A tyrosine on one helix of the target, an RNA-binding protein from Gammaproteobacteria, stood out in a site otherwise made of small nonpolar residues and scattered charges. The binder was a 79-residue minibinder that met this site with two helices. All structures, and all judgments of whether binding rose, fell or held steady, were computed rather than measured.

Target sequence: MSLSTKQKTHLRSLCHHLNPVVIVGDAGITPGVLAEITAAIAYHELVKIRLPAGDHTARRQLIDQVCTETDAVLVQTIGRTATFYRRGKKPRIVLPA

Starting binder sequence: GNGENLTPEERRRLERERRDLRQRIKNMSKWIRSIAEDIREAERRGDREEARALRKIKEILEIVKAQVIEELAAVEAML

Co-folded model of the target and the binder:
Amino acid sequence: MSLSTKQKTHLRSLCHHLNPVVIVGDAGITPGVLAEITAAIAYHELVKIRLPAGDHTARRQLIDQVCTETDAVLVQTIGRTATFYRRGKKPRIVLPA
Amino acid sequence: GNGENLTPEERRRLERERRDLRQRIKNMSKWIRSIAEDIREAERRGDREEARALRKIKEILEIVKAQVIEELAAVEAML
Repeated sequence: MSLSTKQKTHLRSLCHHLNPVVIVGDAGITPGVLAEITAAIAYHELVKIRLPAGDHTARRQLIDQVCTETDAVLVQTIGRTATFYRRGKKPRIVLPA
Repeated sequence: GNGENLTPEERRRLERERRDLRQRIKNMSKWIRSIAEDIREAERRGDREEARALRKIKEILEIVKAQVIEELAAVEAML
């Protein structure tokens, strides 16, 4: 799924109201954590995740794994948080044209 | 109990894990309640397809939550 710049900007404006819903621990994205993330994205569409402490490269690898495995788009990263979006069958979030 | 053999670094790691597991359980519990309400609403509208999709999500979260509860118990036993 690809989003236009305008659509990403809209989603970013929503991110600062979000609290992390999934917490990824030091073990990274285990099968259970992936199931939790997948369920969160399916239900919420726009999901903020807290990532474990670590260097920038390790954090980027986890983000890429989430995008690849859930087919979600990365919307924003701030510190140890990353926010992902995937449109649902009945979208709750209205994106600009 | 067995926590008397932990280094300070090991104890801090386990305490972080305990805190994180507790928060995951709390979040999933809130979700499961919200999804259950959404299922009832979908059933009231006769939207069987939506109710089925929501039940799948709820079932996954219940399984994951049960696993996380077991993980938490194991961590607490080490502390």

In the starting model, the binder's first helix ran from target Asp26 past Ile23 and Val21 to His44 and the tyrosine, Tyr43. Its second helix covered target Ala35, Ala39 and Ala42. Each candidate carried binder substitutions and was compared with the current lead, initially this design.

The first candidate combined serine 34 to glycine, isoleucine 35 to leucine, aspartate 47 to glutamate and leucine 61 to phenylalanine. On the target, the serine had grazed Tyr43, the isoleucine had packed against it, the aspartate had paired with Lys90, and the leucine had touched Ala39. Predicted engagement intensified, and this became the current lead. Binder Phe61 covered target Ala39 and Ala40, while binder Glu47 only brushed Lys90. Fuller coverage of the alanines may have helped, though no substitution was isolated.

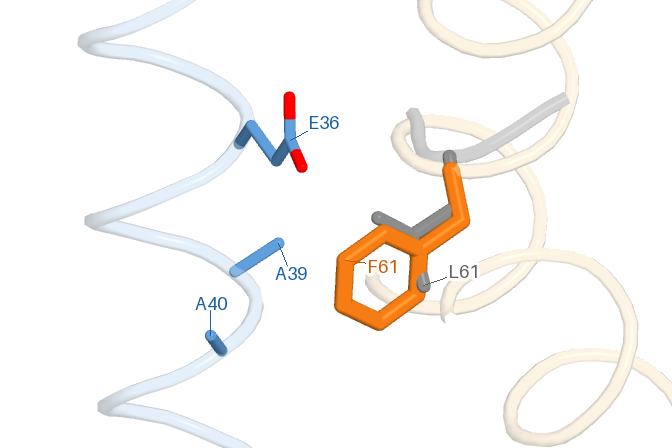
Leucine 61 to phenylalanine beside target Glu36, Ala39 and Ala40, with the old side chain gray, the new one orange and target residues blue. Here and below, any dashes link polar atoms that lie close in one sampled model; the discussion ignores those that don't recur across predictions.

Next came glutamate 50 to tyrosine and glutamate 70 to valine. The former glutamate had formed a salt bridge with target Lys90; the latter had no steady contact. Predicted affinity increased, and both substitutions were carried forward. Binder Tyr50 packed against target Lys90 and hydrogen-bonded to Arg92. A ring with a hydroxyl suits such long basic side chains, although the valine may also have contributed.

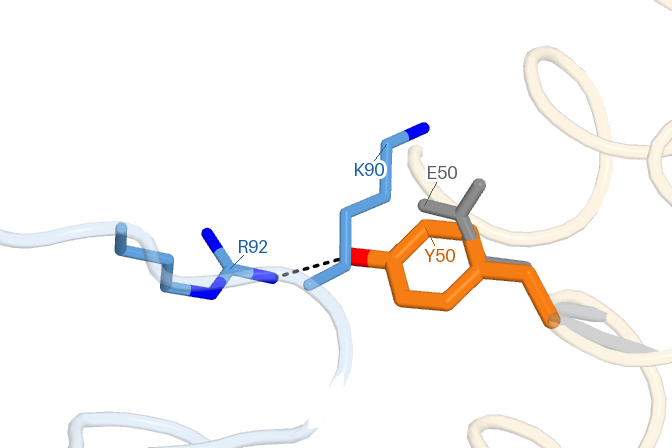
Glutamate 50 to tyrosine beside target Lys90 and Arg92.

Leucine 35 to phenylalanine, glutamate 49 to proline, tyrosine 50 to aspartate and glutamine 67 to arginine were tested together. The leucine had touched target Tyr43, the tyrosine Lys90 and Arg92, and the glutamine, faintly, Gly32; the glutamate had no stable partner. The changes hurt predicted binding severely. No reliable complex emerged, leaving the cause open, though proline can disrupt a helix.

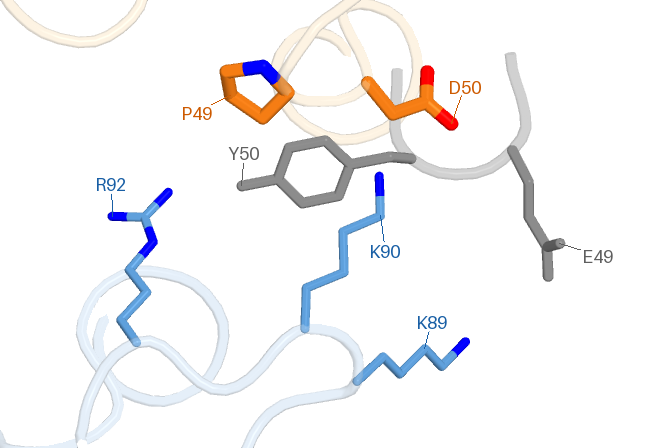
Tyrosine 50 to aspartate and glutamate 49 to proline near target Lys89, Lys90 and Arg92.

Arginine 24 to methionine and tryptophan 31 to isoleucine altered the first helix. The arginine had contacted target Ile23 and paired with Glu36, while the tryptophan had touched Val21 and hydrogen-bonded to His44. Modelled engagement faded sharply, and the binder could not be placed with confidence. Neither new side chain could preserve those polar interactions, a plausible cause.

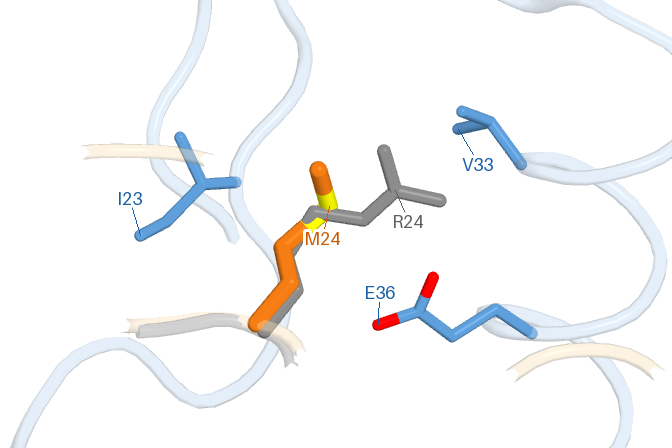
Arginine 24 to methionine, overlaid on the earlier pose, near target Ile23, Val33 and Glu36.

Glycine 34 to asparagine replaced a residue that only grazed target Tyr43. Predicted affinity was roughly maintained, and the lead was unchanged. The asparagine made equally little contact, suggesting that this side chain had a minor role.

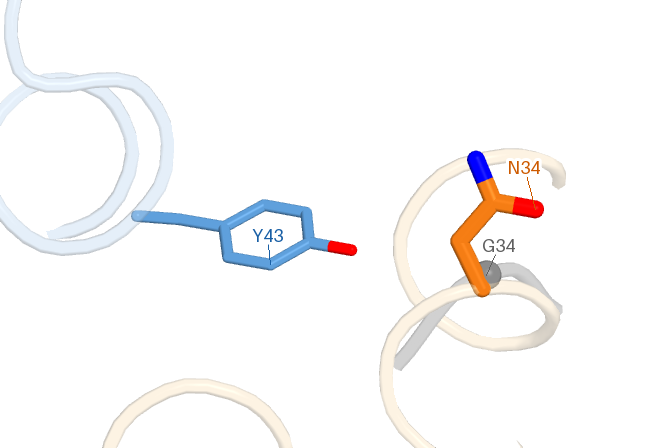
Glycine 34 to asparagine beside target Tyr43.

Another candidate joined arginine 13 to tyrosine, arginine 24 to tryptophan, methionine 28 to lysine and leucine 35 to phenylalanine. In order, the originals had brushed target Asp26, contacted Ile23 and Glu36, packed on Glu36, and packed on Tyr43. The set was very harmful to predicted binding and gave no dependable pose. Losing binder Arg24 and introducing Phe35 had each featured in an earlier setback, but neither was tested alone.

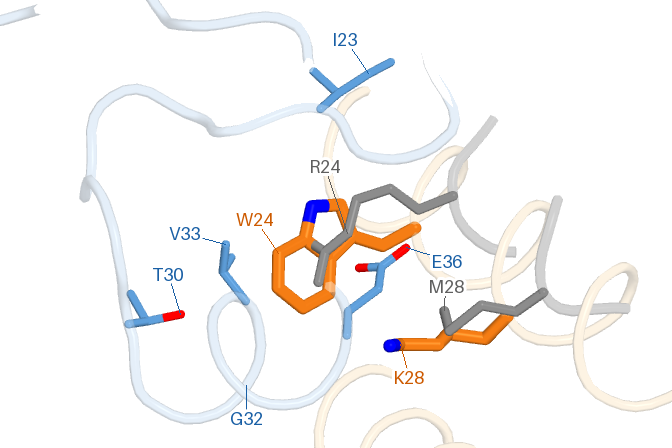
Arginine 24 to tryptophan and methionine 28 to lysine near target Ile23, Val33 and Glu36.

Glycine 34 to serine was paired with tyrosine 50 to glutamine. The glycine had lain at the edge of target Tyr43, and the tyrosine had engaged Lys90 and Arg92. Computed engagement remained about steady, so the lead stood. Binder Ser34 hydrogen-bonded to target Tyr43, whereas binder Gln50 scarcely reached Lys90. Gain and loss may have cancelled, or both were small.

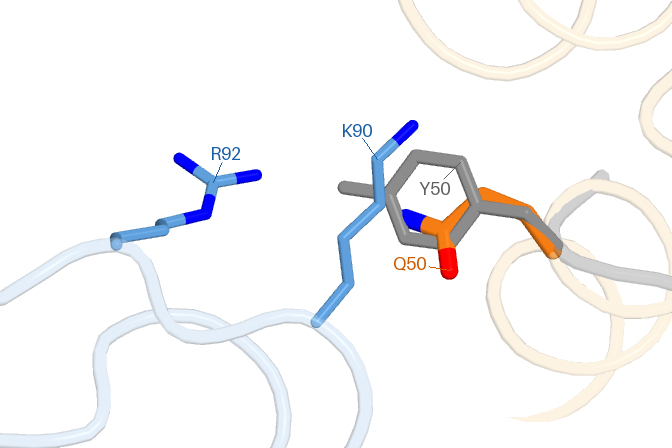
Tyrosine 50 to glutamine beside target Lys90 and Arg92.

Aspartate 38 to methionine changed a residue that hydrogen-bonded to target Tyr43 and formed a salt bridge with Arg92. Predicted affinity decreased greatly. The methionine merely packed against the tyrosine ring, which apparently could not make up for the carboxylate's polar bonds.

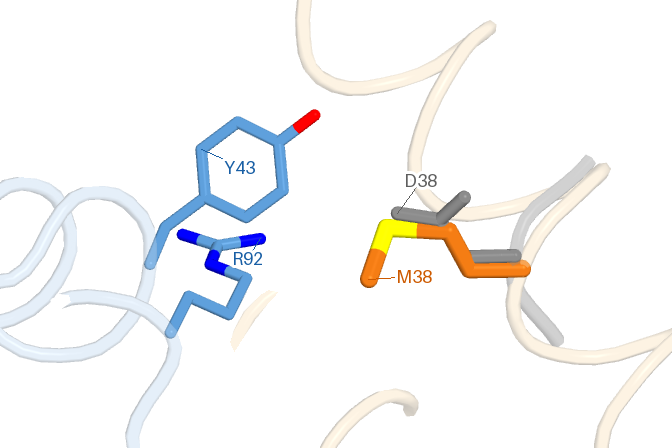
Aspartate 38 to methionine beside target Tyr43 and Arg92.

Tryptophan 31 to glutamate exchanged a side chain that packed on target Val21 and His44 and hydrogen-bonded to the latter. The change helped predicted binding and became the current lead. The glutamate kept those contacts, while binder Asn27 gained packing on target Val21, and binder Gly34 and Asp38 made new contacts with Tyr43. A slimmer hydrogen-bonding residue may have let the helix settle closer.

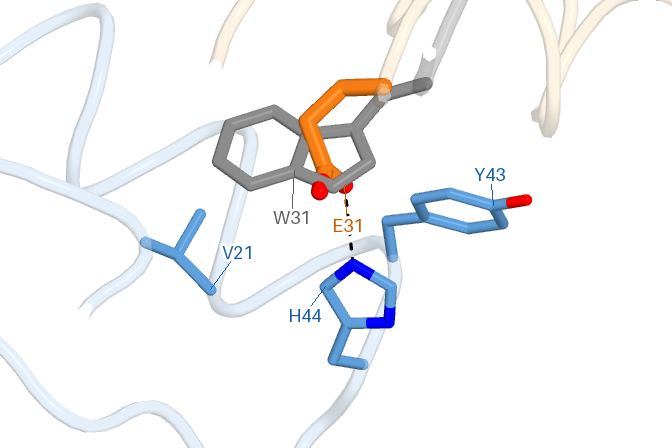
Tryptophan 31 to glutamate beside target Val21, Tyr43 and His44.

Methionine 28 to leucine, glutamate 31 to isoleucine, tyrosine 50 to leucine and phenylalanine 61 to isoleucine followed. Their target partners had been, respectively, Glu36; Val21 and His44; Lys90; and Glu36, Ala39 and Ala40. Predicted engagement fell steeply, with no trustworthy pose. Isoleucine at binder position 31 again ruled out a side-chain hydrogen bond to target His44, but the other substitutions could also have been responsible.

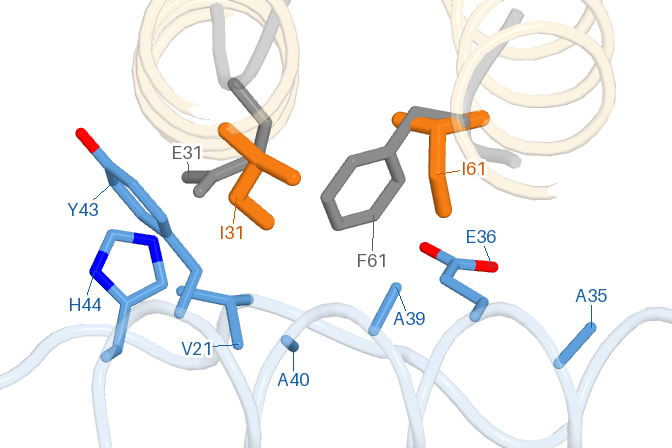
Glutamate 31 to isoleucine and phenylalanine 61 to isoleucine near target Val21, Ala39, Ala40 and His44.

Isoleucine 57 to arginine involved a residue resting on target Ala39, Ala42 and Tyr43. Computed affinity dropped markedly. The arginine hydrogen-bonded to the backbone of target Ala42 but left Ala39, and binder Asp38 lost its salt bridge to target Arg92. A long charged side chain probably fitted this nonpolar patch poorly.

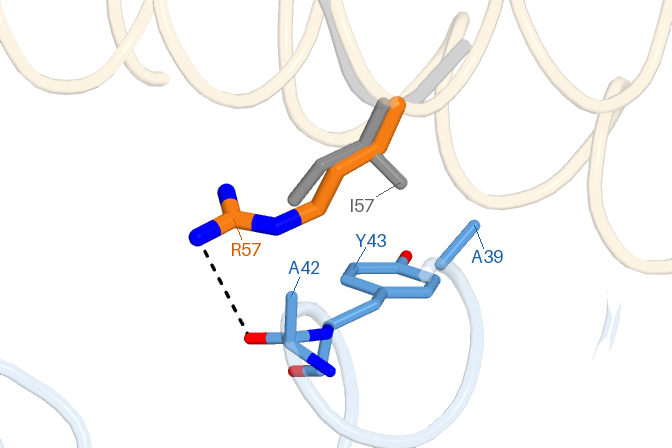
Isoleucine 57 to arginine beside target Ala39, Ala42 and Tyr43.

Aspartate 20 to arginine accompanied aspartate 38 to arginine. The first aspartate had contacted target Ile23 and Arg50, the second Tyr43 and Arg92. The pair badly hurt predicted binding. Neither new arginine held a steady contact, and neighbouring packing was lost too. Both reversals put positive charge where a target arginine had been the partner, making repulsion a likely cause.

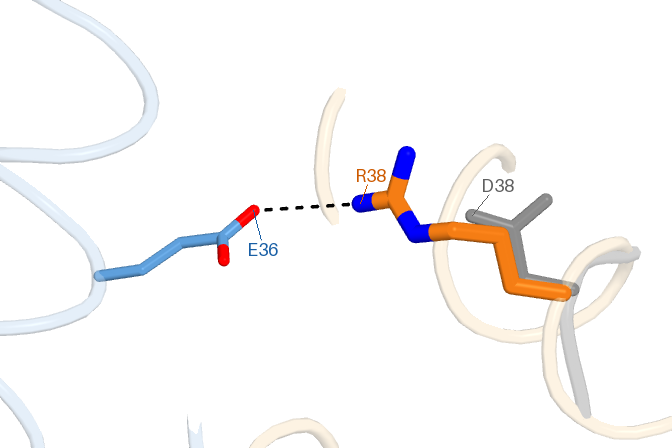
Aspartate 38 to arginine, with the earlier binder overlaid on the new pose, shown with target Glu36.

Arginine 16 to isoleucine was combined with glutamate 31 to aspartate. The arginine had paired with target Asp26, and the glutamate had engaged Val21 and His44. Modelled engagement stayed about level, and neither substitution was retained. Binder Ile16 had no steady contact, while Asp31 kept the hydrogen bond to target His44 and packed on Tyr43 instead of Val21. The outlying salt bridge seemed dispensable, and the shorter acid adequate.

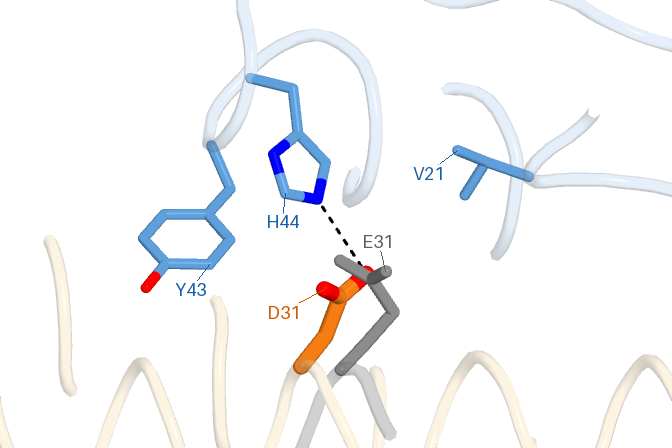
Glutamate 31 to aspartate beside target Val21, Tyr43 and His44.

Phenylalanine 61 to tryptophan enlarged the ring lying on target Glu36, Ala39 and Ala40. Predicted affinity decreased. The tryptophan additionally reached target Tyr43, but binder Leu35 lost its backbone hydrogen bond to that residue, and binder Ile60 left Ala39. The extra bulk probably displaced its neighbours.

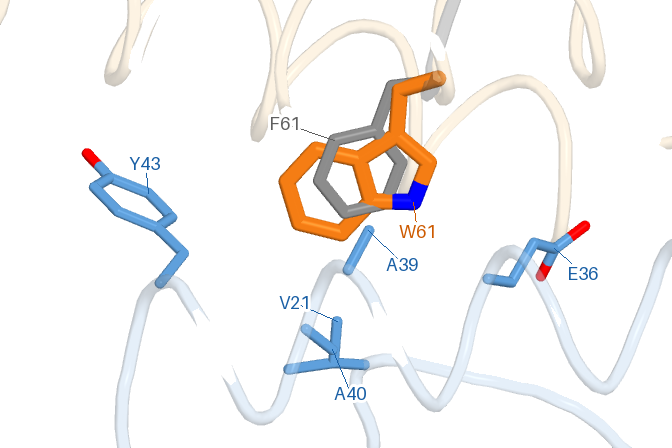
Phenylalanine 61 to tryptophan beside target Glu36, Ala39, Ala40 and Tyr43.

Isoleucine 57 to leucine revisited the contact with target Ala39, Ala42 and Tyr43. The change was about neutral for predicted binding and was not adopted. Leucine covered the same residues, consistent with a need for a medium aliphatic side chain of either shape.

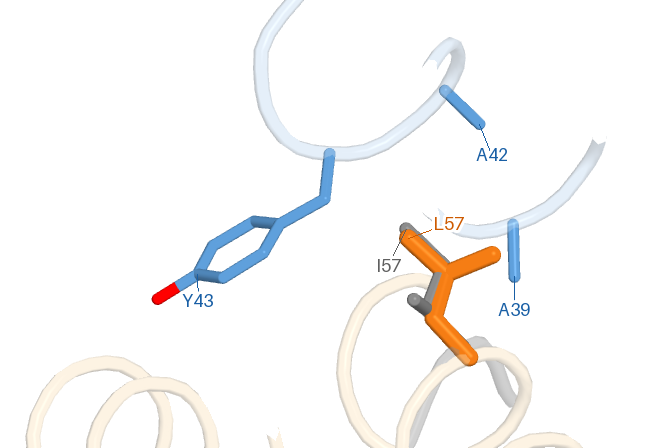
Isoleucine 57 to leucine beside target Ala39, Ala42 and Tyr43.

Glutamate 31 to histidine was tried with phenylalanine 61 to tryptophan. The glutamate had contacted target Val21 and His44, and the phenylalanine Glu36, Ala39 and Ala40. Predicted engagement weakened drastically. The histidine retained the glutamate's contacts, but the backbones of binder Gly34 and Leu35 lost their hydrogen bonds to target Tyr43. The decline exceeded that with tryptophan alone, suggesting that the second ring added crowding.

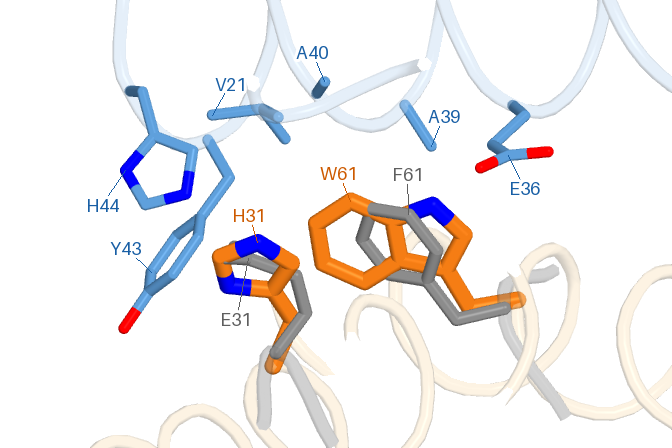
Phenylalanine 61 to tryptophan and glutamate 31 to histidine near target Val21, Ala40, Tyr43 and His44.

Glutamate 47 to aspartate came with glutamine 67 to glutamate. In the current lead, the glutamate paired with target Lys90 and the glutamine had no steady partner. Predicted affinity was essentially maintained, leaving the lead in place. Binder Asp47 kept the salt bridge and Glu67 found no partner. Binder Asp38 lost target Arg92 and binder Tyr50 lost Lys90, suggesting that these loop contacts were forgiving.

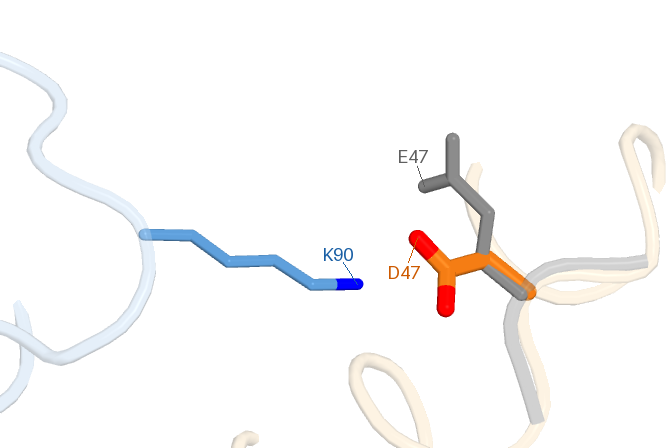
Glutamate 47 to aspartate beside target Lys90.

The best design overall was the candidate that introduced tryptophan 31 to glutamate, which also inherited the substitutions of the first two candidates. Its predicted binding was far better than the starting design's, and its interface was modelled with confidence.

Final binder sequence: GNGENLTPEERRRLERERRDLRQRIKNMSKEIRGLAEDIREAERRGEREYARALRKIKEIFEIVKAQVIVELAAVEAML

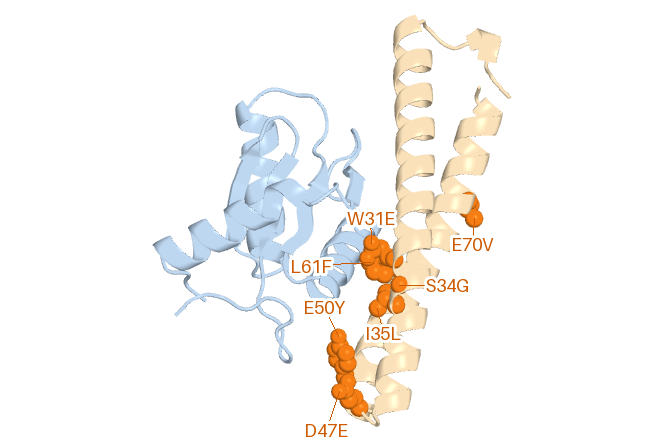
The final complex, with the target pale blue, the binder pale orange and side chains differing from the start as orange spheres.

The predictions favored a binder that surrounded target Tyr43, with backbone hydrogen bonds from binder positions 34 and 35 and a hydrogen-bonding aspartate at 38. They favored an acid at binder position 31 facing target His44 and, over the target's alanines, isoleucine or leucine at 57 and phenylalanine at 61. Binder Asp20 and Arg24, paired with target Arg50 and Glu36, appeared worth keeping, though they were changed only in combinations. Binder positions 16, 47 and 50 and the side chain at 34 tolerated some variation. The predictions disfavored methionine at binder position 38, arginine at 57, tryptophan at 61 and the joint charge reversal at 20 and 38, and less certainly isoleucine or histidine at 31 and phenylalanine at 35.